Engineer: The target is holo-[acyl-carrier-protein] synthase from Dehalococcoides mccartyi: MLYTGTDIIEIRRIKAAQARWGKRFLNRIFTPAELSLCKDRLPSLAARFAAKEAVIKALSLPKNQSYSEIETLNLPDGQPSVNLYGQALAKAITLGIKQISVSLSHCREYAIAMVVAQD

The starting nanobody, numbered sequentially along its chain, is: QVQLVESGGGLVQAGDSLRLSCAASGRTSIIEYMAWFRQAPGKEREFVAAINWSDGSTYYADSVRGRFTISKDNAKNTVNLRMNSLKSEDTAIYYCAAVQQITIPGSSTLIILYYWGQGTQVTVSS

The two are predicted to dock like this:
Amino acid sequence: MLYTGTDIIEIRRIKAAQARWGKRFLNRIFTPAELSLCKDRLPSLAARFAAKEAVIKALSLPKNQSYSEIETLNLPDGQPSVNLYGQALAKAITLGIKQISVSLSHCREYAIAMVVAQD
Amino acid sequence: QVQLVESGGGLVQAGDSLRLSCAASGRTSIIEYMAWFRQAPGKEREFVAAINWSDGSTYYADSVRGRFTISKDNAKNTVNLRMNSLKSEDTAIYYCAAVQQITIPGSSTLIILYYWGQGTQVTVSS
Repeated sequence: MLYTGTDIIEIRRIKAAQARWGKRFLNRIFTPAELSLCKDRLPSLAARFAAKEAVIKALSLPKNQSYSEIETLNLPDGQPSVNLYGQALAKAITLGIKQISVSLSHCREYAIAMVVAQD
Repeated sequence: QVQLVESGGGLVQAGDSLRLSCAASGRTSIIEYMAWFRQAPGKEREFVAAINWSDGSTYYADSVRGRFTISKDNAKNTVNLRMNSLKSEDTAIYYCAAVQQITIPGSSTLIILYYWGQGTQVTVSS
């Protein structure tokens, strides 16, 4: 069975949240590794926020899912890859998920993530 | 890389309790979760319970919540499943699984890898 999730986000919403809440917003949403990878590049941060939302949809995770348990880093070749922790990983195990694939893209105004998981 | 040996299965009566055990050996540092699955005749393998190997958080299928308890002993690299108030519908082969996440270079794909034991039969008679 295939499980799919997609999310699109305005990059300016990430900018606004960062401006309003600063480090507190970033540390609540992103892992230290994600912040190290993306630094202050808003399109990269927005894409990874969208990836967290896409995984939540694909796995039917609860509304209060911790965003830091869904992490998107780069492989050595630059391709994005998802890692799961905590309740997000537990849900994937419950569903018998064997593979999770992610694709990210952005333009000037939007970032999008697409996730496909397979059991 | 990881070998699992299950024990504790058997024939019991409805209402009885049973304890399953699973010993992990080999490269146990890769284990992120330990889990129990089961497969009844003519059915697909289904999730029973899981435990986070690091922090001990537990997760249960709805059908067993409140009756089954998963626990671990990190010093012995074992996971246990205590099954109380057994019912005939709990009859199945119970499989222990160790769970590892890996990534494949050149692909945007996370693999959730399951290492399986050979299973142990639990039969609950009325």

Analyst: Every structure and binding outcome here is a prediction from modelling, not a measurement.

Engineer: The first candidate makes two substitutions in the binder's CDR3: G to P at position 106 and L to G at position 110. G106 hydrogen-bonds through its backbone to target D77, while L110 rests against V82 and I100. Is the pair expected to increase affinity?

Analyst: No, a decrease is expected, so the starting design remains the reference. P106 loses the D77 bond, and G110 keeps only a backbone bond to I100. Proline has no amide hydrogen to donate and glycine has no side chain to pack, so either could be responsible.

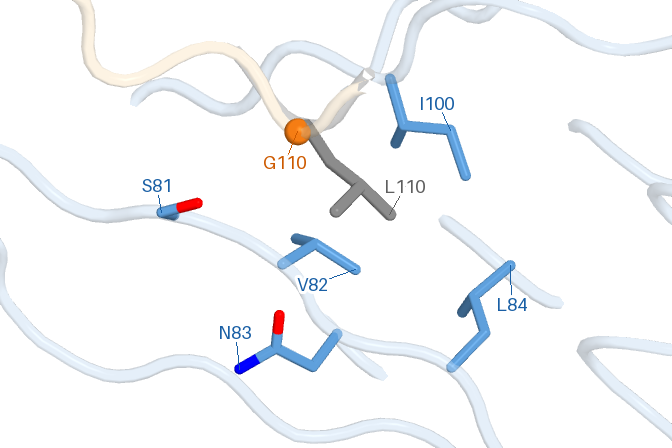
L to G at position 110 near target V82 and I100, with the old side chain gray, the new one orange and target residues blue. Dashes in these pictures mark polar contacts in a single prediction; the discussion ignores those that don't recur across predictions.

Engineer: In CDR3, S107 only brushes target L75, D77 and Q79. In which direction does S to T at position 107 push predicted binding?

Analyst: Upward, and this becomes the reference. T107 also just grazes the target, but binder S108 now packs against P80. The branched threonine may steady the loop.

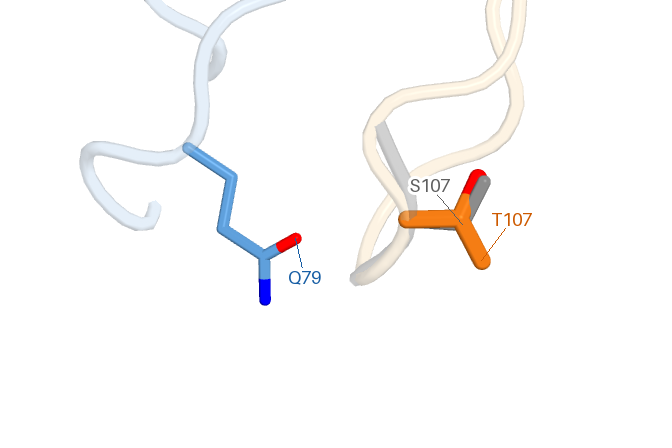
S to T at position 107, beside target Q79.

Engineer: Take Y to R at position 33, in CDR1, with G to S at position 106. Y33 lies against target L89 and I93 and bonds to the G86 backbone; G106 bonds to D77. Predicted gain, loss or wash?

Analyst: A large predicted loss, with no reliable bound arrangement to inspect. A charge may suit that hydrophobic patch poorly, or the loop may need glycine's flexibility.

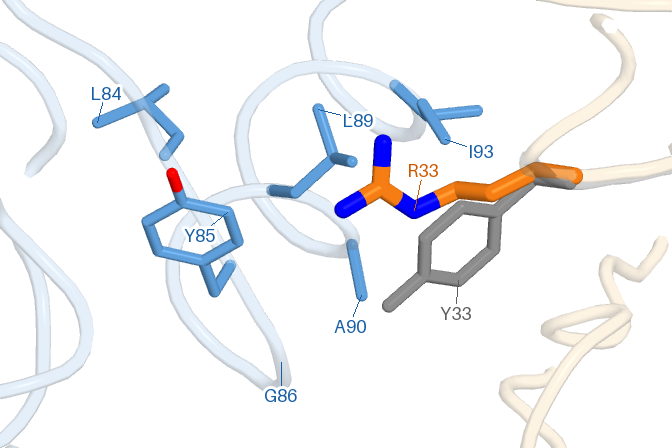
Y to R at position 33, overlaid on the earlier design's pose near target G86, L89 and I93.

Engineer: CDR3's V99 touches target I93. With V to F at position 99, would the modelled grip loosen?

Analyst: Yes, it is predicted to loosen greatly. F99 still meets I93, while binder L110 loses its contact with V82. The ring may be too bulky and shift the loop.

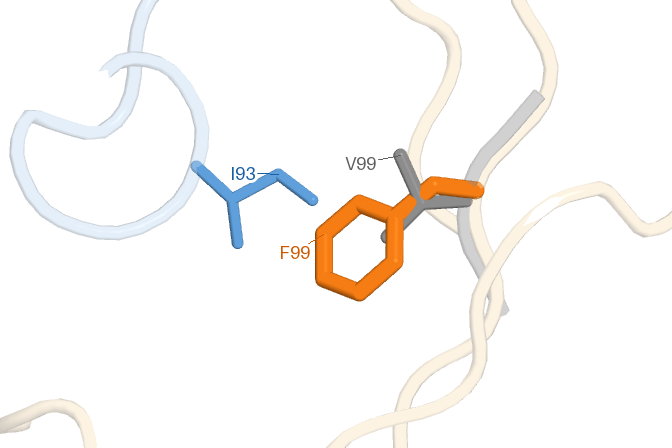
V to F at position 99, beside target I93.

Engineer: T103 in CDR3 sits at the edge of contact with target L75, S81 and N83. Is T to L at position 103 expected to increase affinity?

Analyst: No, a large decrease is expected. L103 only skims S81, V82 and N83, and binder L110 again leaves V82. Leucine probably fits poorly beside the polar S81 and N83.

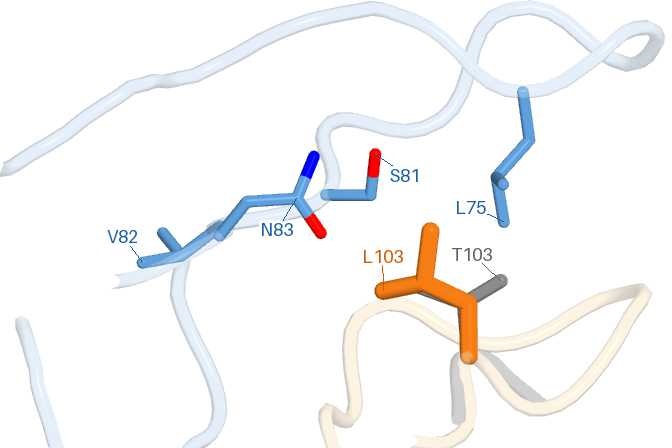
T to L at position 103, near target L75, S81 and N83.

Engineer: CDR3's I112 packs against target I97 and K98 and pairs with the K98 backbone. Which way does I to A at position 112 push predicted binding?

Analyst: Sharply downward, and the model finds no dependable pose. Alanine could still make the backbone bond, so the isoleucine side chain is probably an anchor.

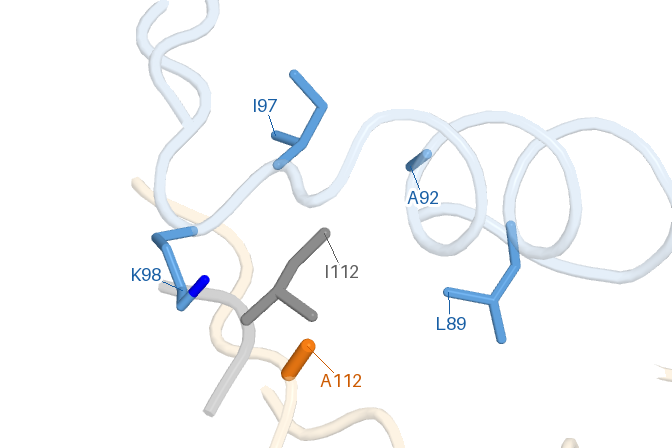
I to A at position 112, near target I97 and K98.

Engineer: Now Y to T at position 59, in CDR2, with L to R at position 110. Y59 covers target Q87 and A90, and L110 contacts V82 and I100. Quick sanity check: gain, loss or wash?

Analyst: A large loss is predicted. T59 hardly reaches the residues tyrosine covered. R110 bonds to N83 but gives up leucine's packing, and binder S108 loses hold of V102. The two substitutions' effects cannot be separated.

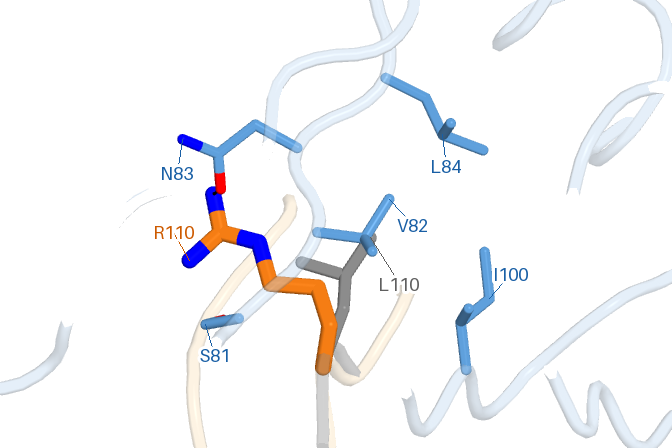
L to R at position 110, near target V82, N83 and I100.

Engineer: The reference still has Y33, bonded to the target's G86 backbone and touching L89 and I93. Would Y to F at position 33 loosen the modelled grip?

Analyst: No, it is predicted to tighten greatly, making this the reference. F33 gives up the bond but lies across L89, A90 and I93, and binder framework residue F37 gains contact with I93. Without the hydroxyl, the ring seems to settle better onto this hydrophobic helix face.

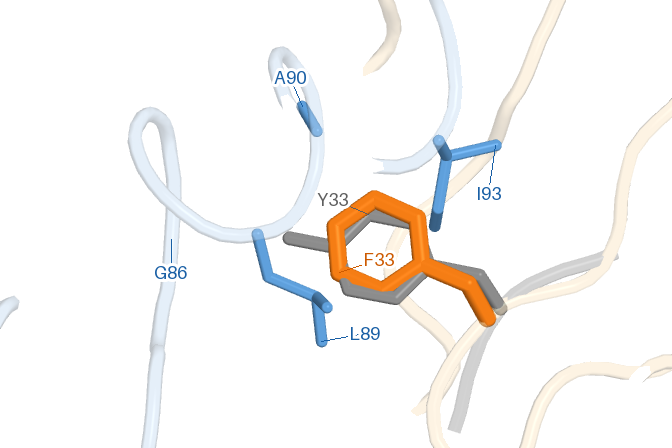
Y to F at position 33, near target G86, L89, A90 and I93.

Engineer: Consider T to N at position 103 with L to K at position 110. T103 now touches target L75, and L110 meets I100 through both side chain and backbone. Is affinity expected to increase?

Analyst: Yes, an increase is expected, and both substitutions enter the reference. N103 keeps L75 and bonds to S81. K110 retains the backbone pairing and adds bonds to S81, N83 and the V82 backbone, though binder S108 loses bonds to Q79 and P80. Polar partners plausibly suit this strand, but neither substitution can take the credit alone.

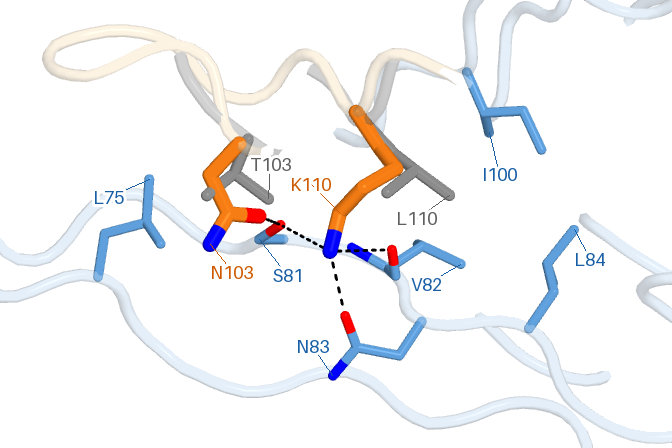
T to N at position 103 and L to K at position 110, near target L75, S81, V82 and N83.

Engineer: In CDR3, S108 touches target P80 and bonds to the V102 backbone, while Y114 packs against I97 and K98 and bonds to the I97 backbone. Where do S to L at position 108 and Y to R at position 114 push predicted binding?

Analyst: Downward. L108 touches Q79 but loses the V102 bonds, and R114 keeps its bond without the ring's packing. The link from binder G106 to D77 also disappears. Either substitution may be unsettling the loop.

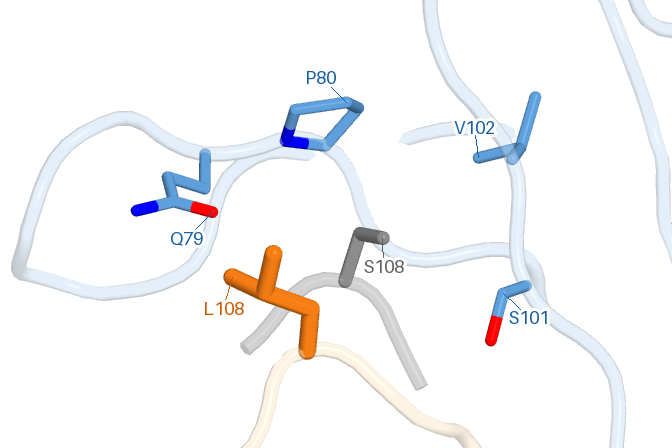
S to L at position 108, near target Q79, P80 and V102.

Engineer: CDR3's Q101 bonds to the target's L84 backbone and touches L84 and L89. Is Q to F at position 101 a predicted gain, loss or wash?

Analyst: A large predicted loss. F101 keeps only L89, and binder F33 and F47 both slip off I93. The ring cannot replace glutamine's hydrogen bond and appears to displace its neighbors.

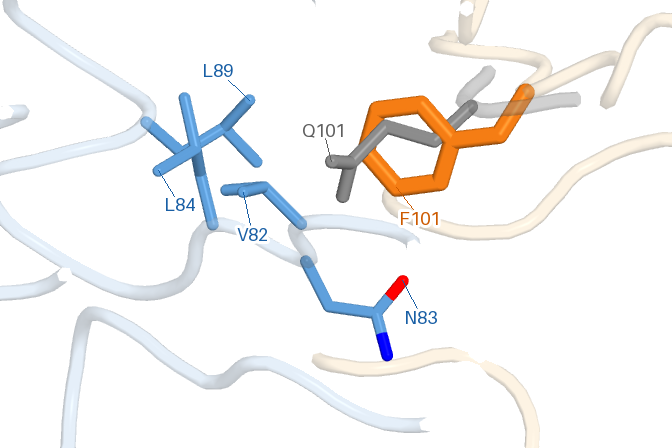
Q to F at position 101, near target L84 and L89.

Engineer: K110 bonds to target S81, V82, N83 and I100. With K to M at position 110, would the modelled grip loosen?

Analyst: No, it is predicted to stay about the same, and the reference keeps lysine. M110 packs against L84 and I100 and preserves the backbone pairing, while binder N103 takes over bonds to V82 and N83. That compensation suggests the charge is dispensable.

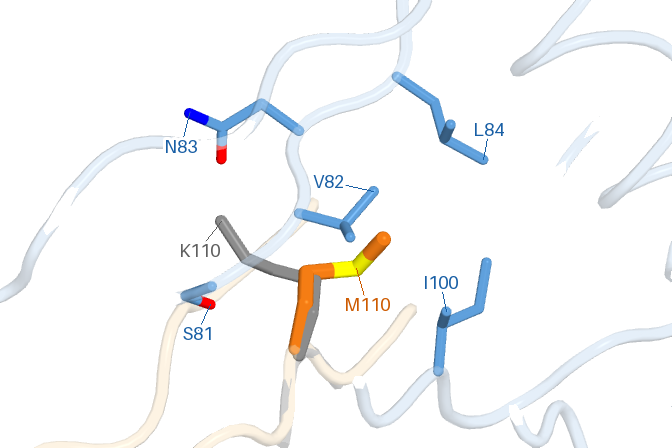
K to M at position 110, near target N83, L84 and I100.

Engineer: F33 spans target L89, A90 and I93. Is going back, F to Y at position 33, expected to increase affinity?

Analyst: No, a large decrease is expected. The G86 bond returns, but the A90 contact goes, as does binder Y114's packing against I97. Here too, that bond seems not to repay a poorer fit.

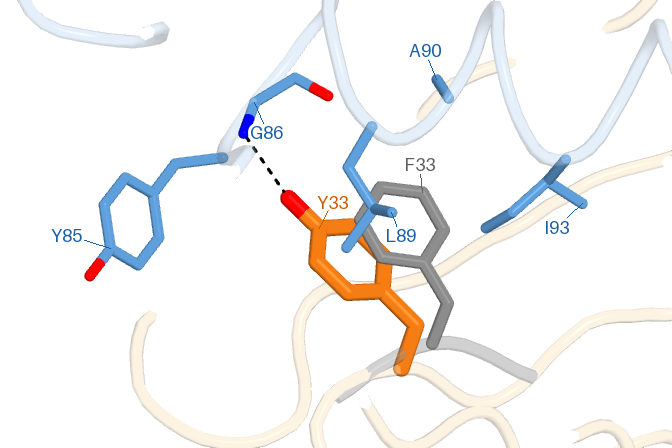
F to Y at position 33, near target G86, L89, A90 and I93.

Engineer: What about S to L at position 108 with Y to M at position 114? S108 holds target P80 and V102, and Y114 holds I97 and K98. Which way does predicted binding move?

Analyst: Steeply downward. L108 touches Q79 and P80 and makes a backbone bond to S101, but loses V102, and binder G106 again releases D77. M114 meets only I93. Lost backbone bonds are a likely cost, though neither substitution is isolated.

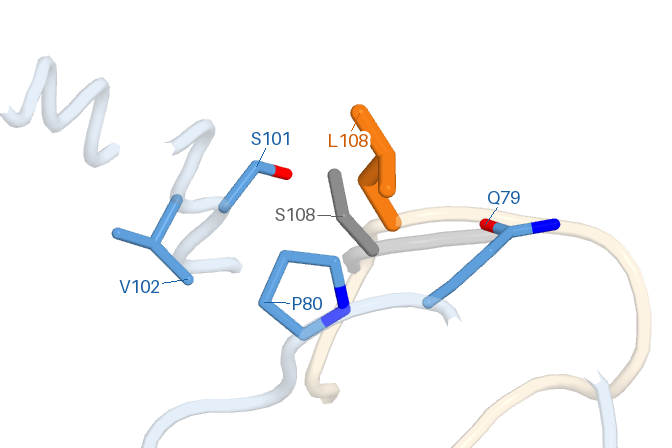
S to L at position 108, near target Q79, P80, S101 and V102.

Engineer: Y59 lies over target Q87 and A90. Quick check on Y to S at position 59: gain, loss or wash?

Analyst: The prediction is a large loss. S59 touches G86 instead, binder F47 leaves I93 and T94, and F33 leaves A90. The large ring probably helps seat the binder on the helix, consistent with the earlier threonine candidate.

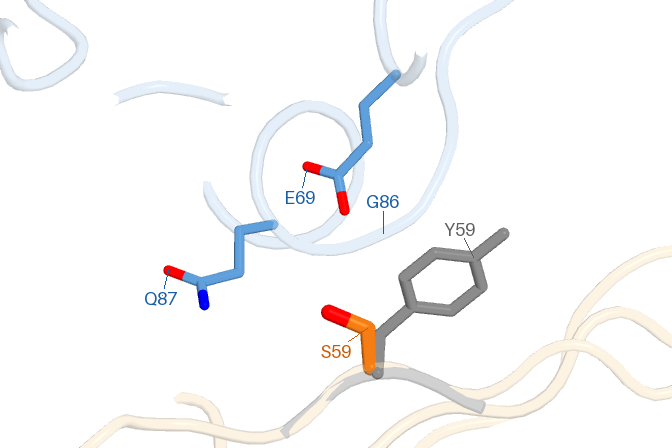
Y to S at position 59, with the old binder overlaid on the new pose near target G86 and Q87.

Engineer: F33 contacts target L89, A90 and I93, and S108 contacts P80 and V102. Would F to L at position 33 with S to N at position 108 loosen the modelled grip?

Analyst: Yes, it is predicted to loosen greatly. L33 no longer reaches I93, and binder Y114 loses K98. N108 preserves serine's contacts, so suspicion falls on the missing ring, although asparagine is not cleared.

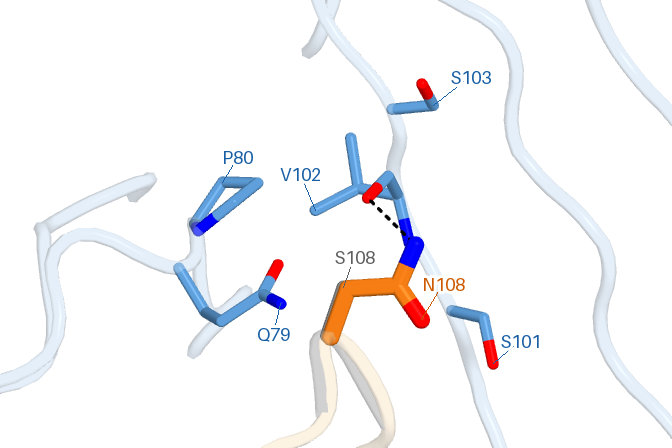
S to N at position 108, near target P80 and V102.

Engineer: Y114 packs against target I97 and K98 and bonds to the I97 backbone. Is Y to W at position 114 expected to increase affinity?

Analyst: No, a large decrease is expected. W114 keeps the bond, but its packing moves to I93 and G96. The larger ring may not fit where tyrosine sits.

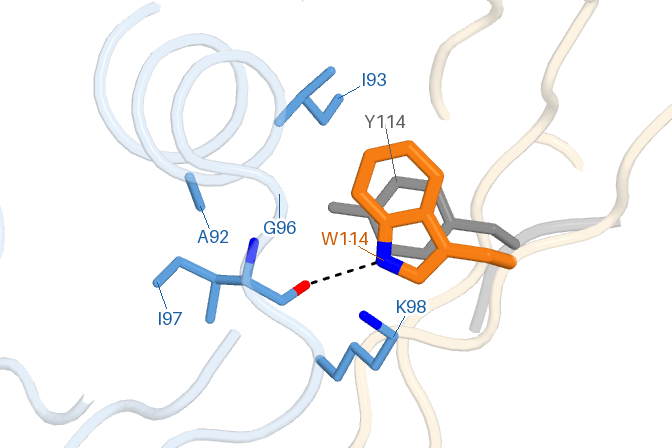
Y to W at position 114, near target I93, G96, I97 and K98.

Engineer: Which design comes out best overall?

Analyst: The reference carrying Y to F at position 33, T to N at position 103, S to T at position 107 and L to K at position 110. It is predicted to bind far better than the start: QVQLVESGGGLVQAGDSLRLSCAASGRTSIIEFMAWFRQAPGKEREFVAAINWSDGSTYYADSVRGRFTISKDNAKNTVNLRMNSLKSEDTAIYYCAAVQQINIPGTSTKIILYYWGQGTQVTVSS

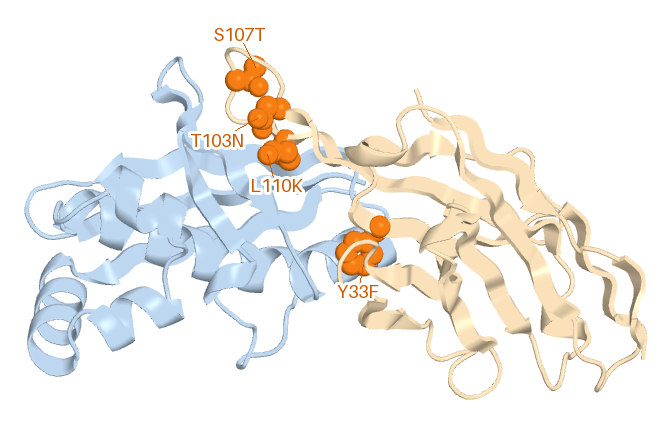
The final complex, with the target pale blue, the binder pale orange and side chains that differ from the start as orange spheres.

Engineer: What does this target want from a binder?

Analyst: The predictions favor close hydrophobic packing on the target helix around L89, A90 and I93. That means phenylalanine at binder position 33, tyrosine at 59 and a compact valine at 99, supported by framework F37 and F47.

Along the target's strands, they favor a CDR3 that keeps its backbone bonds through G106, S108, position 110 and I112. Glutamine at 101 and asparagine at 103 supply polar partners, threonine is preferred to serine at 107, and lysine or methionine serves at 110. I112 and Y114 cover target I97 and K98.

They disfavor a hydroxyl on the ring at 33, larger rings at 99, 101 or 114, leucine at 103, and small side chains at 59 or 112. Candidates that replace G106 or S108 also fare worse, though always alongside another substitution.